Minibinder design against a core-binding domain from Xenorhabdus cabanillasii

The target was the core-binding (CB) domain-containing protein of Xenorhabdus cabanillasii, possibly one domain of it: MRAAELERNGVSTQNDTEDLTVGDLLHKYLNDPDLGGKAGKTKKYVLNMLLDSDLSKLTLSELSVSHIIEYCKQRRSTGITPSTINHDVSYLTSVLKSAKPIYNIDYVSNPAYEARPLLIQMG

The starting binder was: MSDETFEEFRARFEQFADYEPSEEVAAFFAAGDDEEFDEEDWEYLFDVLRDPEAIPGGMTDFIRALRVQLAEEHPEEFRRRLRELWEELNR

All structures and effects on binding described here came from computational prediction, and none from a laboratory test.

The first step put arginine in place of binder Phe29 and methionine in place of Phe37, and the computed result was strongly negative against the starting design, the initial reference. Both phenylalanines, in helix 2 and the following loop, had packed against target Lys41. The variant could not be placed reliably on the target. Aromatic rings may suit the lysine's hydrocarbon stem, but neither edit could be blamed alone.

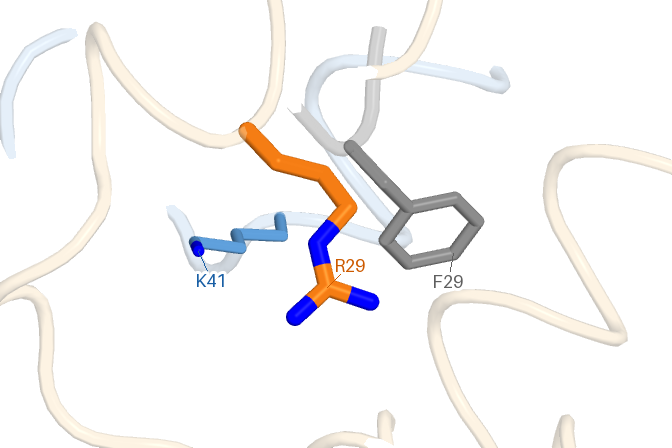
Arginine in place of binder Phe29 beside target Lys41, with the old side chain gray, the new one orange and target residues blue. Here and below, any dashes link polar atoms that lie close in one sampled model; the text follows the consensus of the predictions, so the two can differ.

Given methionine in place of binder Phe28, the variant was expected to fall far short of the reference. This helix 2 ring had rested against target Lys41, Lys44 and Tyr45, and without it no dependable complex emerged. A flexible chain probably could not substitute for a flat ring.

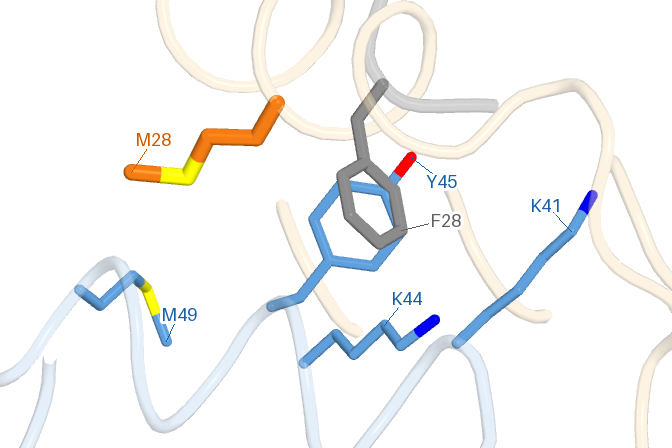
Methionine in place of binder Phe28, with target Lys41, Lys44, Tyr45 and Met49.

Histidine in place of binder Phe28 and alanine in place of Asp33 were evaluated together, giving a tighter predicted binder that became the reference. His28 still packed on target Lys44 and Tyr45 and now hydrogen-bonded to the backbone of Lys41. Binder loop residue 33 only grazed that lysine in either form. A ring able to hydrogen-bond was a plausible explanation, though the edits were not separated.

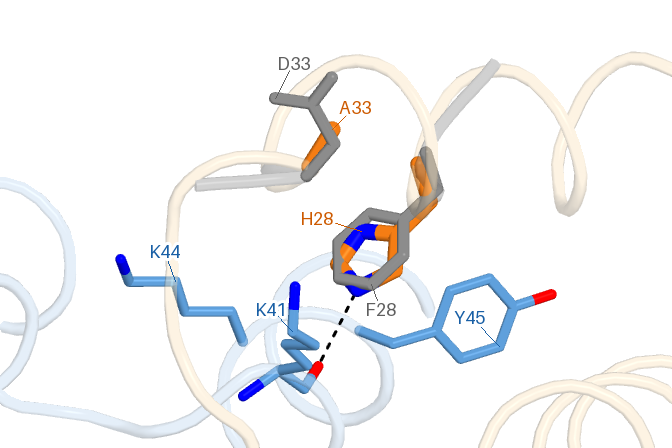
Histidine in place of binder Phe28 and alanine in place of Asp33, with target Lys41, Lys44 and Tyr45.

With alanine in place of binder Pro52, predicted binding showed a gain, and the edit was carried forward. The helix 3 proline had made no lasting target contact, and alanine only brushed target Thr81. However, binder Tyr44, Asp51 and Ile55 gained packing on target Thr84, Pro82 and Thr81, respectively, while binder Ile63 left Thr84. Removing proline may have let the helix settle more favorably.

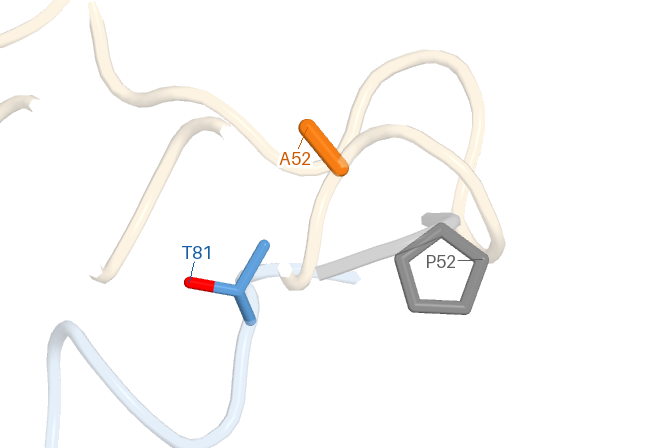
Alanine in place of binder Pro52 near target Thr81, with the old binder laid onto the new pose.

Under arginine in place of binder Glu40 and aspartate in place of Gly58, predicted affinity dropped sharply. Position 40, in helix 3, made only glancing contacts before and after. Gly58, in a loop, had formed a backbone-to-backbone hydrogen bond with target Thr81, which aspartate lost, and nearby packing by binder Asp51 and Ile55 also disappeared. The loop may have needed glycine's flexibility, although the arginine could have contributed.

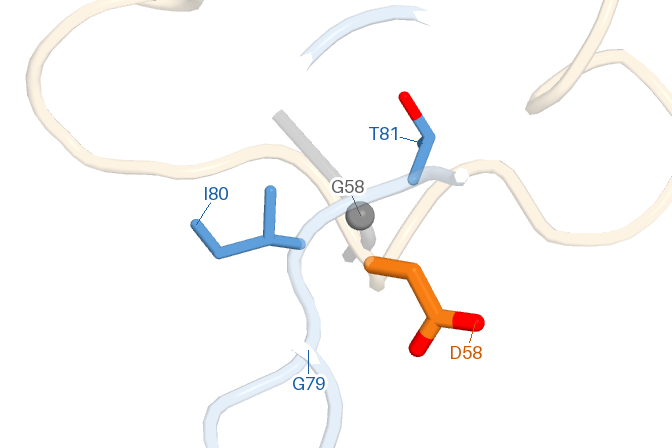
Aspartate in place of binder Gly58, with target Gly79, Ile80 and Thr81.

Valine in place of binder Gly57 was computed to be roughly neutral, and the reference stayed. The loop glycine had skimmed target Gly79, whereas valine packed on Thr81. New hydrogen bonds formed to both target residues, but helix 3 lost packing on target Pro82, Ser83 and Thr84, so gains and losses apparently cancelled.

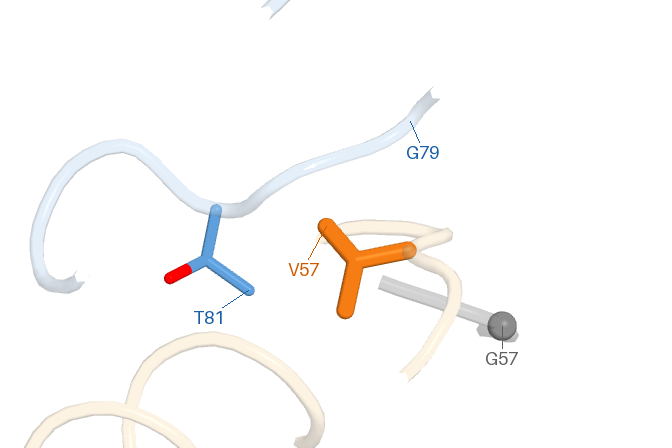
Valine in place of binder Gly57, with target Gly79 and Thr81.

Given phenylalanine in place of binder Tyr44, the variant was expected to bind far more weakly than the reference. The helix 3 tyrosine had packed against target Thr42, Val46, Thr84, His87 and Tyr91 and hydrogen-bonded to Asp88. Phenylalanine kept that packing but lacked the hydroxyl, which suggested that the aspartate needed a polar partner.

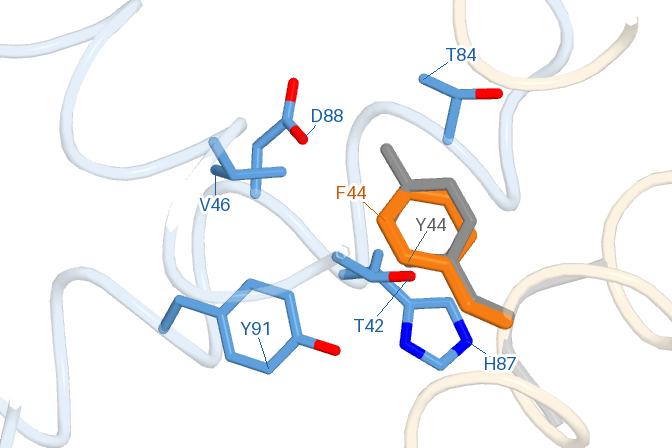
Phenylalanine in place of binder Tyr44, with target Thr42, Val46, Thr84, His87, Asp88 and Tyr91.

The next step evaluated tyrosine in place of binder Phe29 and gave a much looser predicted binder. Both rings packed on target Lys41, so the contacts did not explain the loss.

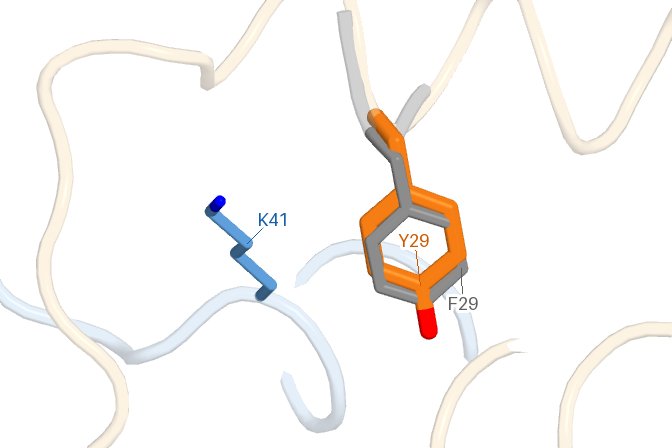
Tyrosine in place of binder Phe29, with target Lys41.

For aspartate in place of binder His28, modelled binding showed a large loss. Aspartate kept none of histidine's contacts with target Lys41, Lys44 and Tyr45, and binder Glu35 lost its backbone hydrogen bond to Lys41. Together with the methionine result, this suggested that a ring mattered more here than a charge opposite to the lysines.

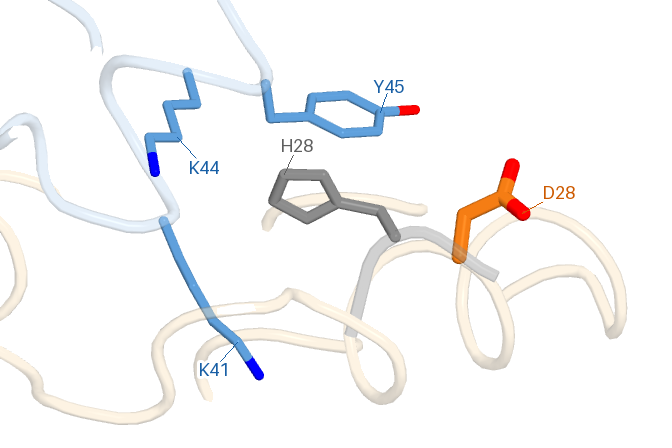
Aspartate in place of binder His28, with target Lys41, Lys44 and Tyr45.

Under glutamate in place of binder Asp51 and leucine in place of Ile55, predicted affinity held about steady, and neither edit was kept. The longer acid in helix 3 retained the hydrogen bonds to target Ser83 and added one to Thr81. The loop leucine stayed on target Thr81 but left Pro82, and binder Asp47 lost its backbone bond to Ser83. These changes may have offset each other.

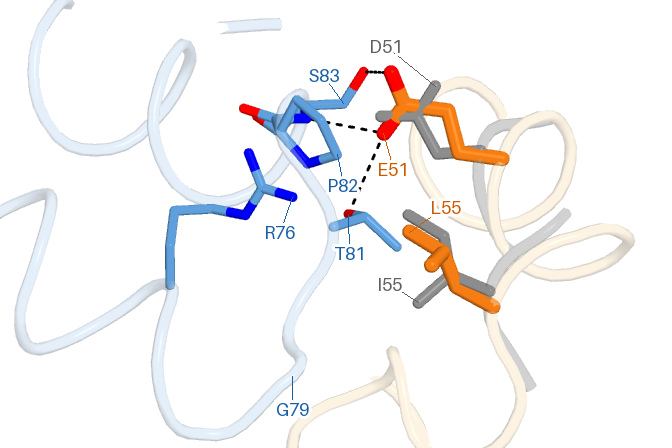
Glutamate in place of binder Asp51 and leucine in place of Ile55, with target Arg76, Gly79, Thr81, Pro82 and Ser83.

Glutamate in place of binder Asp41 was computed to be strongly unfavorable. The helix 3 aspartate had hydrogen-bonded to both the backbone and side chain of target Thr42, and the variant had no reliable binding mode. Since the charge was unchanged, the extra methylene probably spoiled a fit that depended on a short reach.

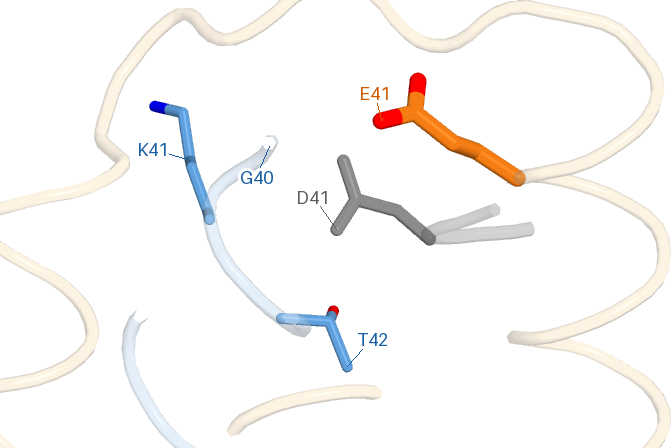
Glutamate in place of binder Asp41, laid onto the earlier design's pose, with target Gly40, Lys41 and Thr42.

Given tyrosine in place of binder Val25, the variant was expected to trail the reference by a wide margin. Like valine, it packed from helix 2 on target Tyr45, and it added a hydrogen bond there, but binder Glu35 lost its backbone bond to target Lys41. The bulkier side chain may have shifted the neighboring interface.

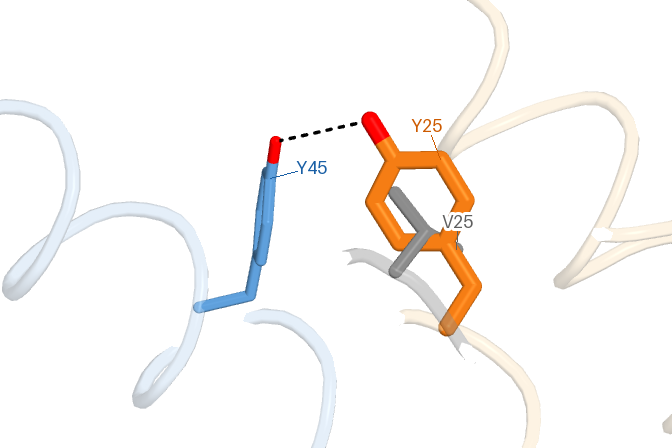
Tyrosine in place of binder Val25, with target Tyr45.

Arginine in place of binder Glu24 and methionine in place of Glu40 were evaluated together, and the variant was predicted to bind about as tightly as the reference, which stayed. Both glutamates had made only marginal contact. Arg24, in helix 2, formed a salt bridge with target Asp52, and Met40 packed on target Tyr91. These seemingly peripheral additions brought no net benefit.

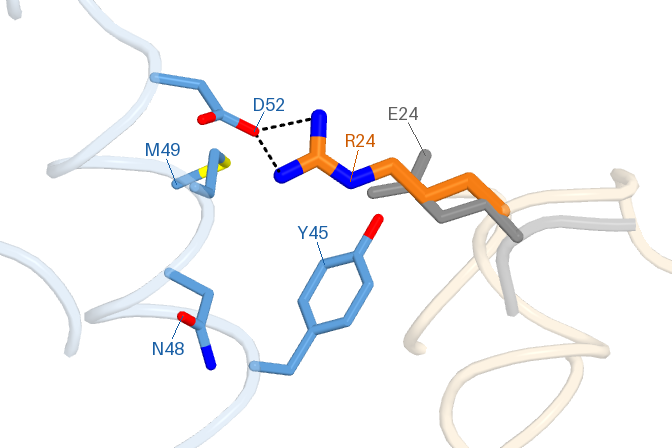
Arginine in place of binder Glu24, with target Tyr45, Asn48, Met49 and Asp52.

With alanine in place of binder Phe62, predicted binding suffered a large loss. The helix 4 ring had packed on target Thr42 and Tyr45, and the variant's placement was uncertain. A methyl group probably left too much of that space unfilled.

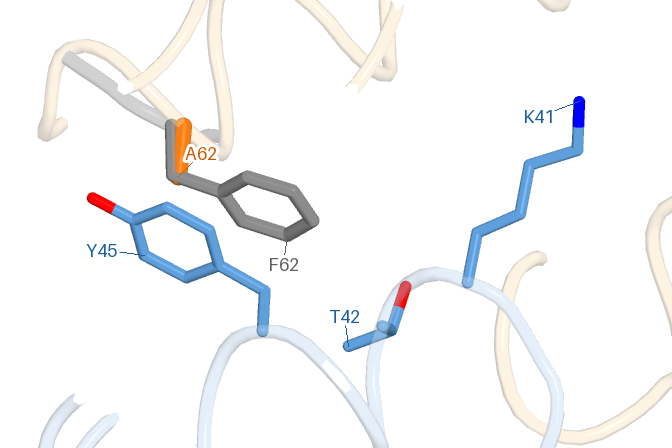
Alanine in place of binder Phe62, laid onto the earlier design's pose, with target Lys41, Thr42 and Tyr45.

Under leucine in place of binder Tyr44, predicted affinity fell steeply. Leucine still touched target Thr42 and His87 but lost Val46, Thr84, Tyr91 and the hydrogen bond to Asp88. Like phenylalanine, it lacked the hydroxyl this site seemed to require, and it also covered less surface.

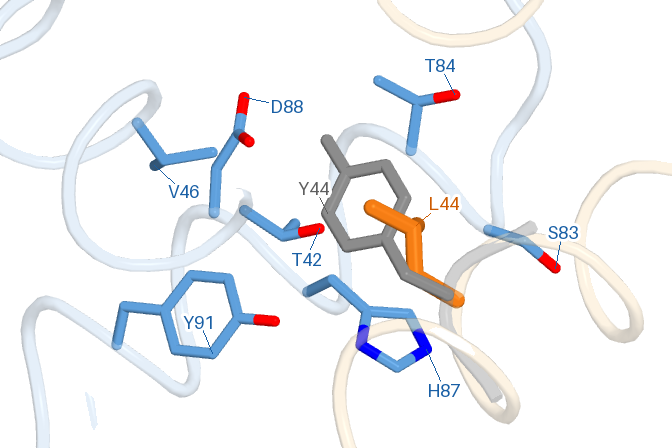
Leucine in place of binder Tyr44, with target Thr42, Val46, Ser83, Thr84, His87, Asp88 and Tyr91.

Arginine in place of binder Gly32 was computed to be favorable and was carried forward. This helix 2 position kept its backbone hydrogen bond to target Lys41 and now also packed against that lysine. The added packing, perhaps helped by arginine's greater helix preference, apparently outweighed the nearby positive charge of target Lys44.

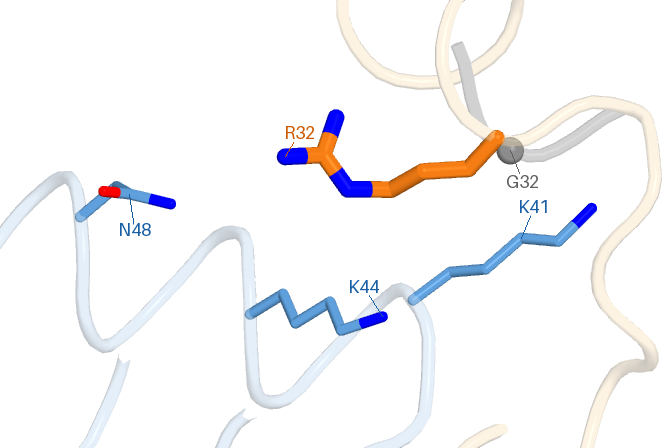
Arginine in place of binder Gly32, with target Lys41, Lys44 and Asn48.

That variant was the best overall, with a confidently modelled interface and far better predicted binding than the start. It carried His28, Arg32, Ala33 and Ala52: MSDETFEEFRARFEQFADYEPSEEVAAHFAARADEEFDEEDWEYLFDVLRDAEAIPGGMTDFIRALRVQLAEEHPEEFRRRLRELWEELNR

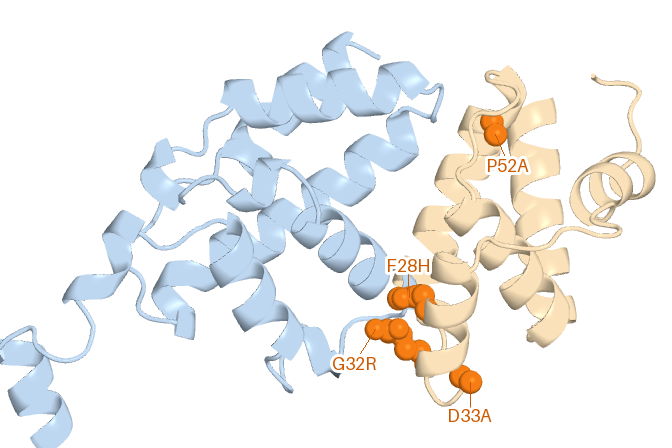
The final complex, with the target pale blue, the binder pale orange and side chains that differ from the start as orange spheres.

Around target Lys41, Lys44 and Tyr45, the predictions favored a compact valine at binder position 25, a ring at 28 (histidine in the best design), phenylalanine at 29 and arginine's long side chain at 32, with Glu35 and Phe37 completing the contacts. At target Thr42, they favored a short acid at binder position 41 and a large hydrophobic ring at 62. Binder position 44 called for tyrosine, whose ring met target His87 and Tyr91 while its hydroxyl reached Asp88. Along target Thr81 to Thr84, they favored alanine over proline at binder position 52 and, less certainly, glycine at 58.

The predictions argued against removing the rings at binder positions 28, 44 and 62, dropping the hydroxyl at 44 or adding one at 29, lengthening the acid at 41, and putting a bulky ring at 25. Extra contacts from binder positions 24, 40, 51 and 57 offered no net predicted gain in the variants tried.